# Binder replacements against a Liquorilactobacillus PTS EIIA protein

This site mixes hydrophobic side chains with charged groups and backbone hydrogen-bonding partners, so a binder has to cover nonpolar surface without stranding polar atoms. The target is a PTS EIIA type-2 domain-containing protein from Liquorilactobacillus, and the binder is a 67-residue minibinder that engages it with two helices and a C-terminal loop. All structures and binding outcomes here are computed, not measured.

Target sequence: MKKIILWEPTFINTKKKELINDVVDYLLKKNLIYSCDEVAKAINYRESLNSTIIAHNLAAPHAKSGAIRQTILLFIKLKEGEFVTDWTENDKSIDRFIFTLIPEKCSLNDLQALKNFYIHLSKNNVMQLFCRGKKDEIRKLLWDEGD

Starting binder: NDEEDEIREILREMEREFRRIKRRIAERLERREEEEDSDEGEEETKEQIKIIRKIYHIMRDIFRARP

Folding the sequences together gives this model.
């Protein structure tokens, strides 16, 4: 499983579509996906079904696609003052994202790790760190410091 | 089929853990009602239950995705 933090990246992120395009462009450049169009399509389709907003400023977009090379867990914190306001609910300003991107054949080890991650995320103190925490705190949450 | 059985066991464990978390939050809500705490505390607890449901649905999406 590939774990990534993008802290205050230089994106065109005033709209949901632009953020998703910037994310898949980044992933293609890192050789983590085969196709920007296929992965963006999968993310946009999942977002069209129901909201992935999990806190006032945090969304958890996710998708499965044959164009994904390996399981990806990607955290993004936008620059101060930058928000996406058209994610799913127009009355929310989202500036933090947990992307979960899964290949068509996801390993059992990756599924177990994702289960443990999301169960941990459901704790209020952990959720608050993802919403407001510093880069080092997010890094510790993603890379399991106490193993 | 052994791989499918292992995936099903992971899903069962996940369901048990989320059920357990929901129960603990619901018990906090009941205790606050007995203590006549503010409406803000009750609303925050209800919001936490909604968030847990969303996280659970994300995990179900991930585990149910088949080729």
């Amino acid at each position: 499983m590939k774990k990534i933090i993008l802290w205050e990246p230089t994106f065109i992120n005033t709209k949901k579509k632009e953020l998703i395009n910037d994310v898949v462009d980044y992933l293609l450049k890192k050789n983590l996906i085969y196709s920007c169009d296929e992965v963006a399509k999968a993310i946009n389709y999942r977002e069209s079904l129901n909201s992935t907003i999990i806190a006032h400023n945090l969304a958890a977009p996710h998708a499965k696609s044959g164009a994904i090379r390996q399981t990806i867990l990607l955290f993004i914190k936008l620059k101060e003052g930058e928000f996406v306001t058209d994610w799913t609910e127009n009355d929310k300003s989202i500036d933090r994202f947990i992307f979960t991107l899964i290949p068509e054949k996801c390993s059992l080890n990756d599924l177990q790790a994702l289960k443990n991650f999301y169960i941990h995320l459901s704790k209020n103190n952990v959720m608050q760190l993802f919403c407001r925490g510093k880069k080092d705190e997010i890094r510790k949450l993603l890379w399991d410091e106490g193993d | 089929n052994d791989e499918e059985d292992e995936i099903r066991e992971i899903l069962r464990e996940m369901e048990r853990e989320f059920r357990r978390i929901k129960r603990r939050i619901a018990e906090r809500l009941e205790r606050r009602e007995e203590e006549e705490d503010s409406d803000e505390g009750e609303e925050e607890t209800k919001e936490q239950i909604k968030i847990i449901r969303k996280i659970y649905h994300i995990m179900r999406d991930i585990f149910r995705a088949r080729p």

Each trial makes replacements in the baseline, the best design up to that point.

## The second helix and C-terminal loop

Trial 1 is M59A/A65F. Binder M59 lies against target L114, K115 and Y118, while A65, in the loop, makes a backbone hydrogen bond to target K64. The predicted affinity exceeds that of the starting design, and the variant becomes the baseline. A59 retains only Y118, but F65 covers target strand residues H62, A63 and K64. The added aromatic surface may explain the gain, although neither replacement is tested alone.

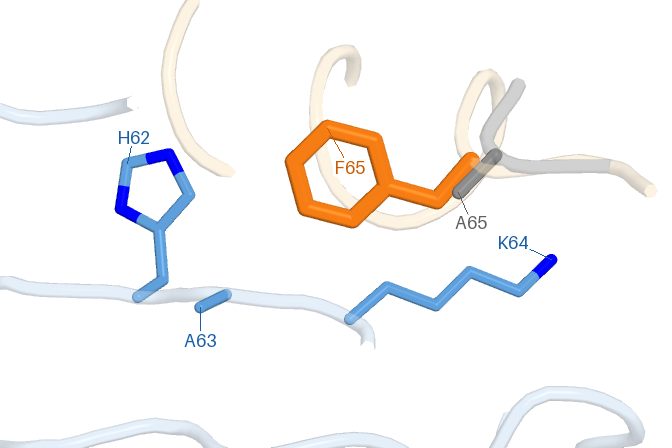
A65F beside target H62, A63 and K64, with the old side chain gray, the new one orange and target residues blue. Throughout, dashed lines are the polar contacts of just the one model drawn; the text goes by what most predictions agree on, which may be fewer bonds.

Trial 2 is K54R. The binder lysine touches target loop residues I53 and I54 and hydrogen-bonds to the I53 backbone. The computed verdict is a gain, and K54R joins the baseline. Arginine bonds to the backbone of target I54 instead, and binder I58 and I51 pick up target I54 and M127, respectively. The longer side chain, with its several hydrogen-bond donors, probably fits this loop better.

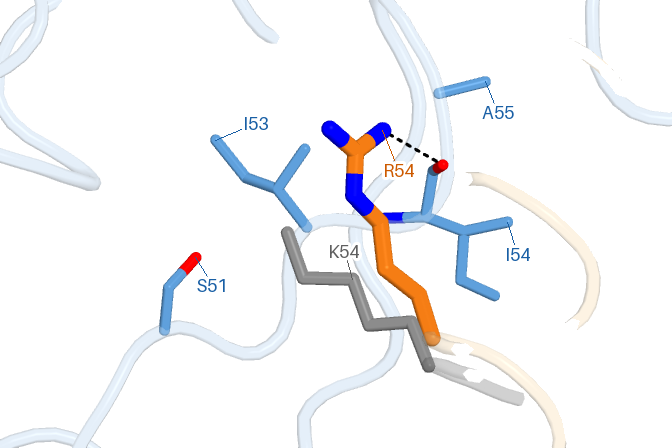
K54R with target S51, I53, I54 and A55.

## Around the target helix bearing K115

Trial 3 is F18Y/F63K. Binder F18, on the first helix, meets target Y118 and I119, and F63, on the second, meets target L111 and K115. The pair appears strongly unfavorable to predicted binding and is discarded. No reliable bound arrangement emerges, so the new contacts are unknown. A buried hydroxyl or a positive charge beside K115 could be responsible.

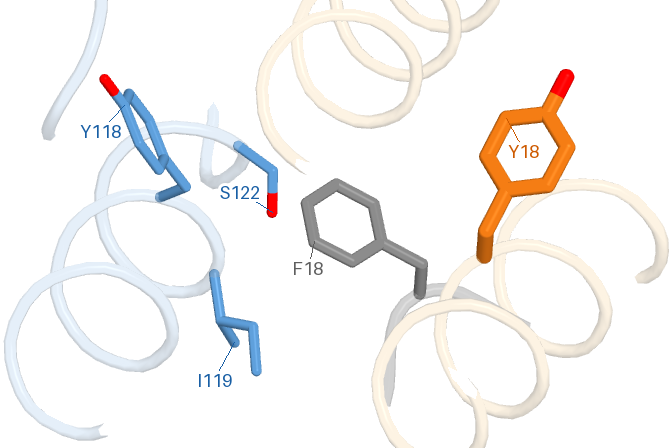
F18Y with target Y118, I119 and S122.

Trial 4 is M14S, at a first-helix position resting against target K115. The variant is predicted to bind much more weakly, and methionine stays. Serine still touches K115, while binder F65 loses target H62 and A63. These contacts hardly explain so large a loss; methionine may supply nonpolar bulk and helix stability that serine cannot.

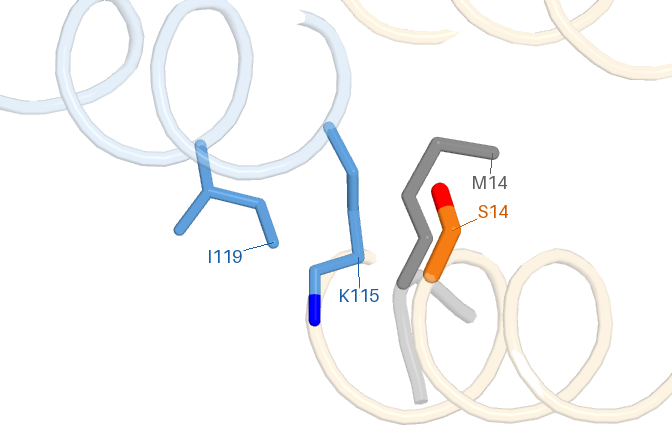
M14S with target K115 and I119.

## The K115 helix and the H62 strand

Trial 5 is E13D/F65Y. Binder E13 forms a salt bridge with target K115, and F65 covers target H62, A63 and K64. Following these replacements, predicted binding is essentially unaltered, and the baseline stands. Aspartate preserves the salt bridge, whereas tyrosine touches only K64. Both positions seem to tolerate a close chemical relative.

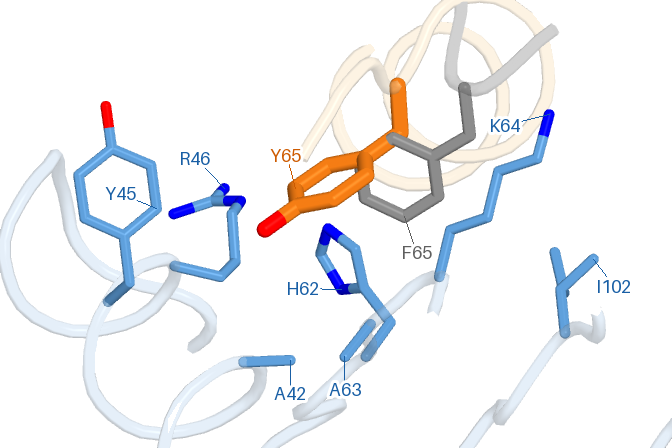
F65Y with target A42, Y45, R46, H62, A63, K64 and I102.

Trial 6 is E13M/F63Q, replacing the binder's salt-bridge partner for target K115 and its ring against target L111 and K115. The pair produces about equivalent modelled binding and is not kept. M13 only grazes K115, while Q63 touches L111 and hydrogen-bonds to its backbone. Either the salt bridge matters little or the new bond offsets its loss. Position 63 evidently accepts a neutral polar group in this setting.

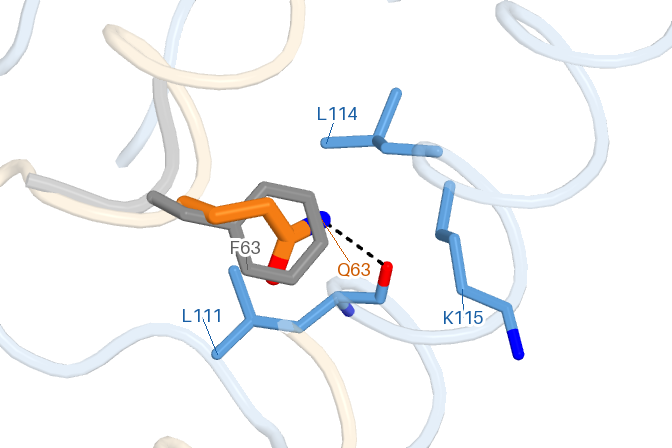
F63Q with target L111, L114 and K115.

Trial 7 is F65Y alone, changing the binder ring that covers target H62, A63 and K64. The predicted affinity roughly equals that of the baseline, so phenylalanine remains. Tyrosine reproduces these contacts and the backbone hydrogen bond to K64, suggesting that its hydroxyl adds nothing useful.

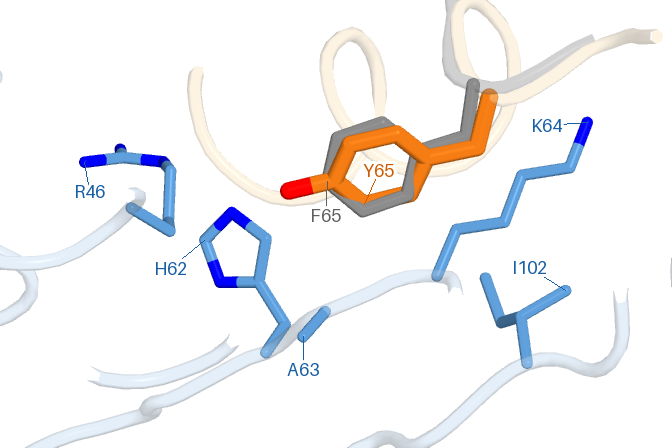
F65Y with target R46, H62, A63, K64 and I102.

## The two ends of the binder

Trial 8 is E3Y/F63L. Binder E3, near the start of the first helix, touches target L108, and F63 lies against target L111 and K115. The modelled result is a gain, and both replacements enter the baseline. Y3 reaches target K105 as well as L108 and hydrogen-bonds to the backbone of target C106. L63 keeps both of phenylalanine's partners, and binder F18 and I55 now meet target S122. Tyrosine's combination of ring and hydroxyl plausibly suits this loop, but leucine may share the credit.

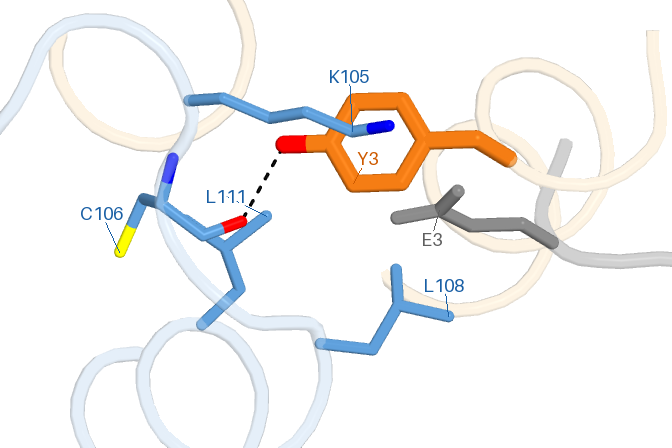
E3Y with target K105, C106, L108 and L111.

Trial 9 applies F65Y to the new baseline, where binder F65 still covers target H62, A63 and K64. The replacement appears inconsequential for predicted binding and is not adopted. This time tyrosine makes no persistent contact with the target. The loop may be mobile and contribute little here, which cautions against crediting A65F alone for the first gain.

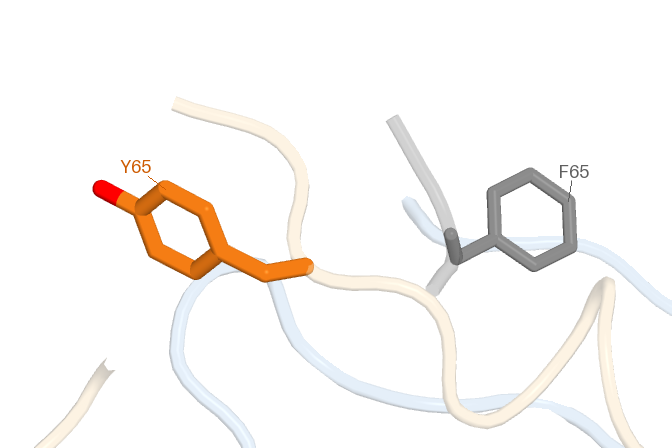
F65Y, with the old binder superimposed on the new pose and no target residue near enough to draw.

Trial 10 is Q48R/F65Y. Binder Q48, on the second helix, touches target N124, and F65 lies on the target's H62 strand. Variant and baseline are predicted to bind about equally, so the baseline is retained. R48 keeps N124 and adds a hydrogen bond to the backbone of target S122, while Y65 only brushes target K64. A bond at the rim may gain little because water offers similar partners.

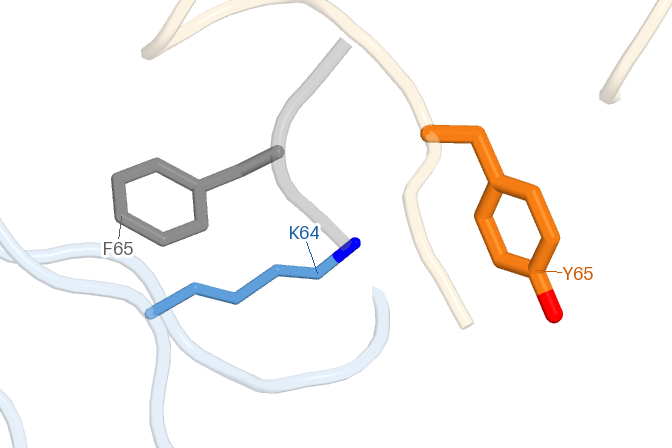
F65Y near target K64, with the old binder superimposed on the new pose.

## The polar contacts and their nonpolar neighbors

Trial 11 is I10L/R54M. Binder I10, on the first helix, touches target K115, and R54 contacts target I54 and bonds to its backbone. Following these replacements, predicted binding is reduced, and both are dropped. L10 extends to target L111 and Q112, but M54 barely reaches the target loop, and binder I58 loses target I54 and A60. Methionine's inability to replace arginine's hydrogen bond is a likely cause, though I10L is not tested separately.

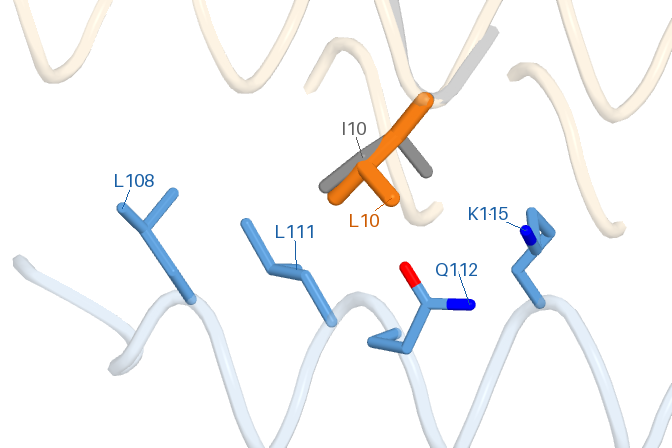
I10L with target L108, L111, Q112 and K115.

Trial 12 is I10R/D61N. Binder I10 rests against target K115, while D61, on the second helix, forms a salt bridge with target R46 and touches target H62. The pair produces looser modelled binding and is rejected. R10 hydrogen-bonds to target Q112, N61 makes only marginal contact with R46 and H62, and binder L63 loses target L111. Both replacements make the binder more positive near a positive target residue, so either could be costly.

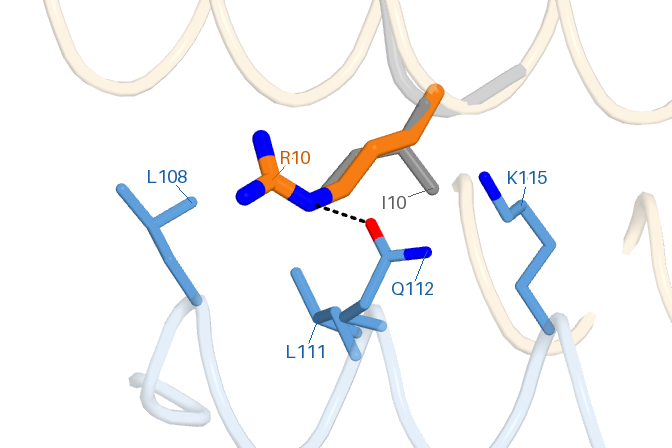
I10R with target L108, L111, Q112 and K115.

Trial 13 is Q48E/I58V. Binder Q48 touches target N124, and I58, on the second helix, sits among target T52, I54, A60, H62 and Y118. The predicted affinity is about that of the baseline, which is kept. E48 still meets N124. Valine gives up T52 and I54 but retains the other partners, apparently enough for this pocket.

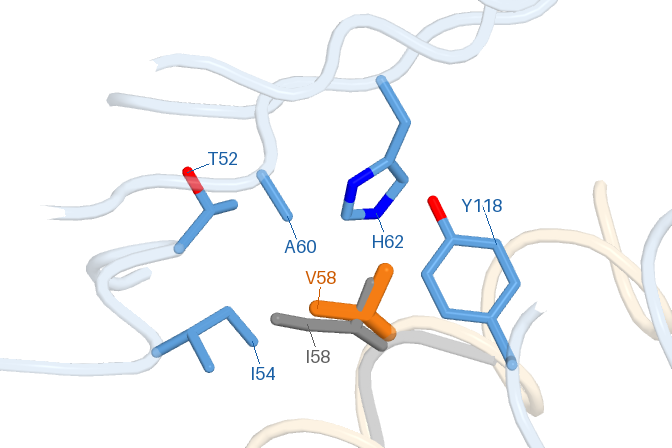
I58V with target T52, I54, A60, H62 and Y118.

## The target loop around I54

Trial 14 is R54L/I58F. Binder R54 bonds to the backbone of target I54, and I58 occupies the pocket between that loop and target Y118. The computed verdict is a large loss, and the baseline holds. L54 makes no hydrogen bond and scarcely reaches the loop. F58 keeps its other pocket contacts but loses Y118, and binder I51 loses target M127. The missing bond, an oversized ring or both may unseat the second helix.

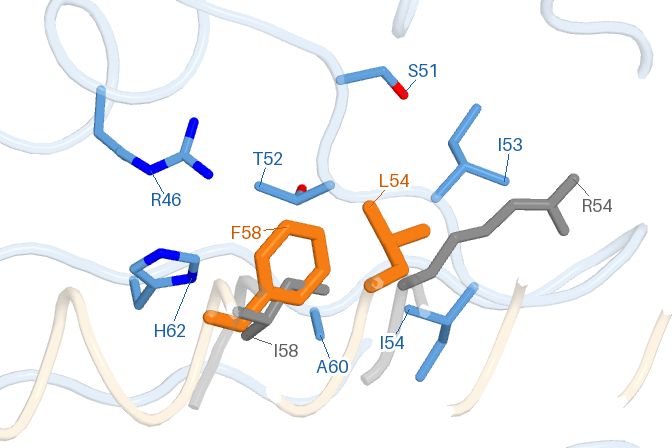
R54L/I58F with target R46, S51, T52, I53, I54, A60 and H62.

Trial 15 is Y3L/R54F. Binder Y3 touches target K105 and L108 and bonds to the target C106 backbone, while R54 bonds to the target I54 backbone. The combination appears strongly unfavorable to predicted binding and is discarded. L3 keeps only L108. F54 spreads across target S51, T52, I53 and I54, but binder I55 and I58 lose target I54. Both hydrogen bonds disappear, and nonpolar contact seemingly cannot compensate.

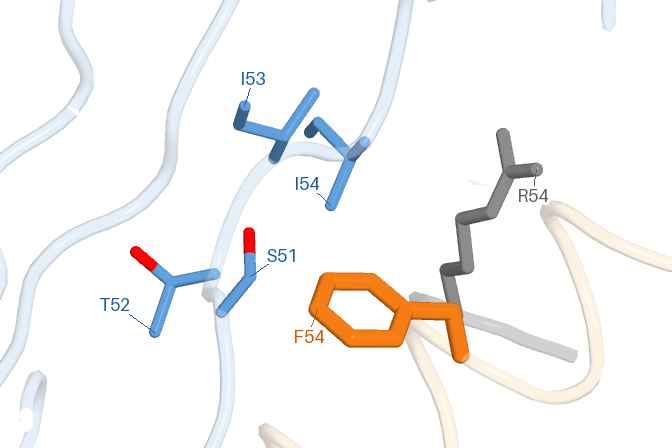
R54F with target S51, T52, I53 and I54.

## The rim at L108

Trial 16 is E6L, at a first-helix position touching target L108. Variant and baseline are predicted to bind about equally, and glutamate stays. Leucine meets the same residue, and binder I10 gains target Q112. Glutamate's methylene groups may already provide what this edge needs.

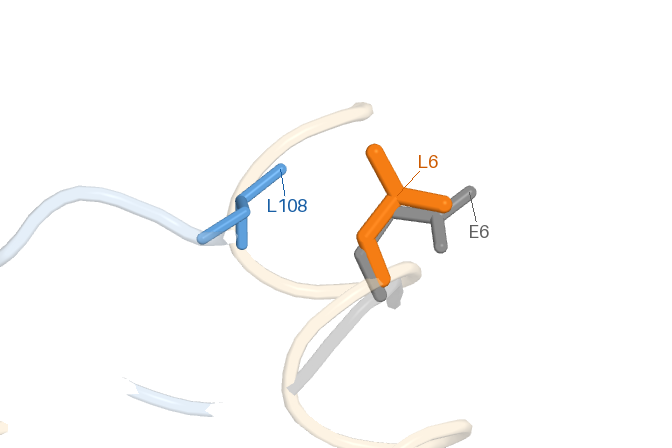
E6L with target L108.

## What the target wants from a binder

The best design is that of trial 8, carrying E3Y/K54R/M59A/F63L/A65F. It has a confidently modelled interface and is predicted to bind far better than the starting design.

Final binder: NDYEDEIREILREMEREFRRIKRRIAERLERREEEEDSDEGEEETKEQIKIIRRIYHIARDILRFRP

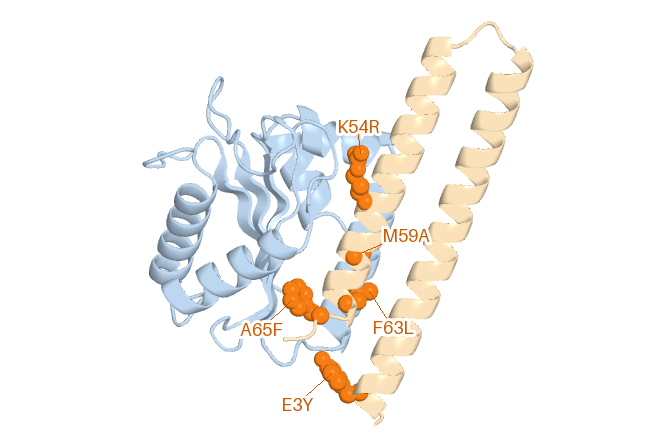
The final complex, with the target pale blue, the binder pale orange and side chains that differ from the start as orange spheres.

The predictions favor a nonpolar center flanked by polar anchors. Binder M14, F18, I55, I58, I62 and L63 cover the target helix from L111 to S122 and the neighboring strands. Position 14 favors methionine over serine, position 58 accepts isoleucine or valine, and alanine suffices at 59. Among the anchors, the clearest preference is arginine at binder position 54, bonding to the target I54 backbone. Paired replacements also support Y3 against the target C106 backbone and D61 opposite target R46.

Binder positions 6, 13 and 48 tolerate the alternatives tried, and 65 takes either phenylalanine or tyrosine. The predictions argue against serine at 14 and, with less certainty because the replacements come in pairs, against nonpolar residues at 54, a bulky ring at 58, tyrosine at 18 and positive charge at 10 or 63, near target K115.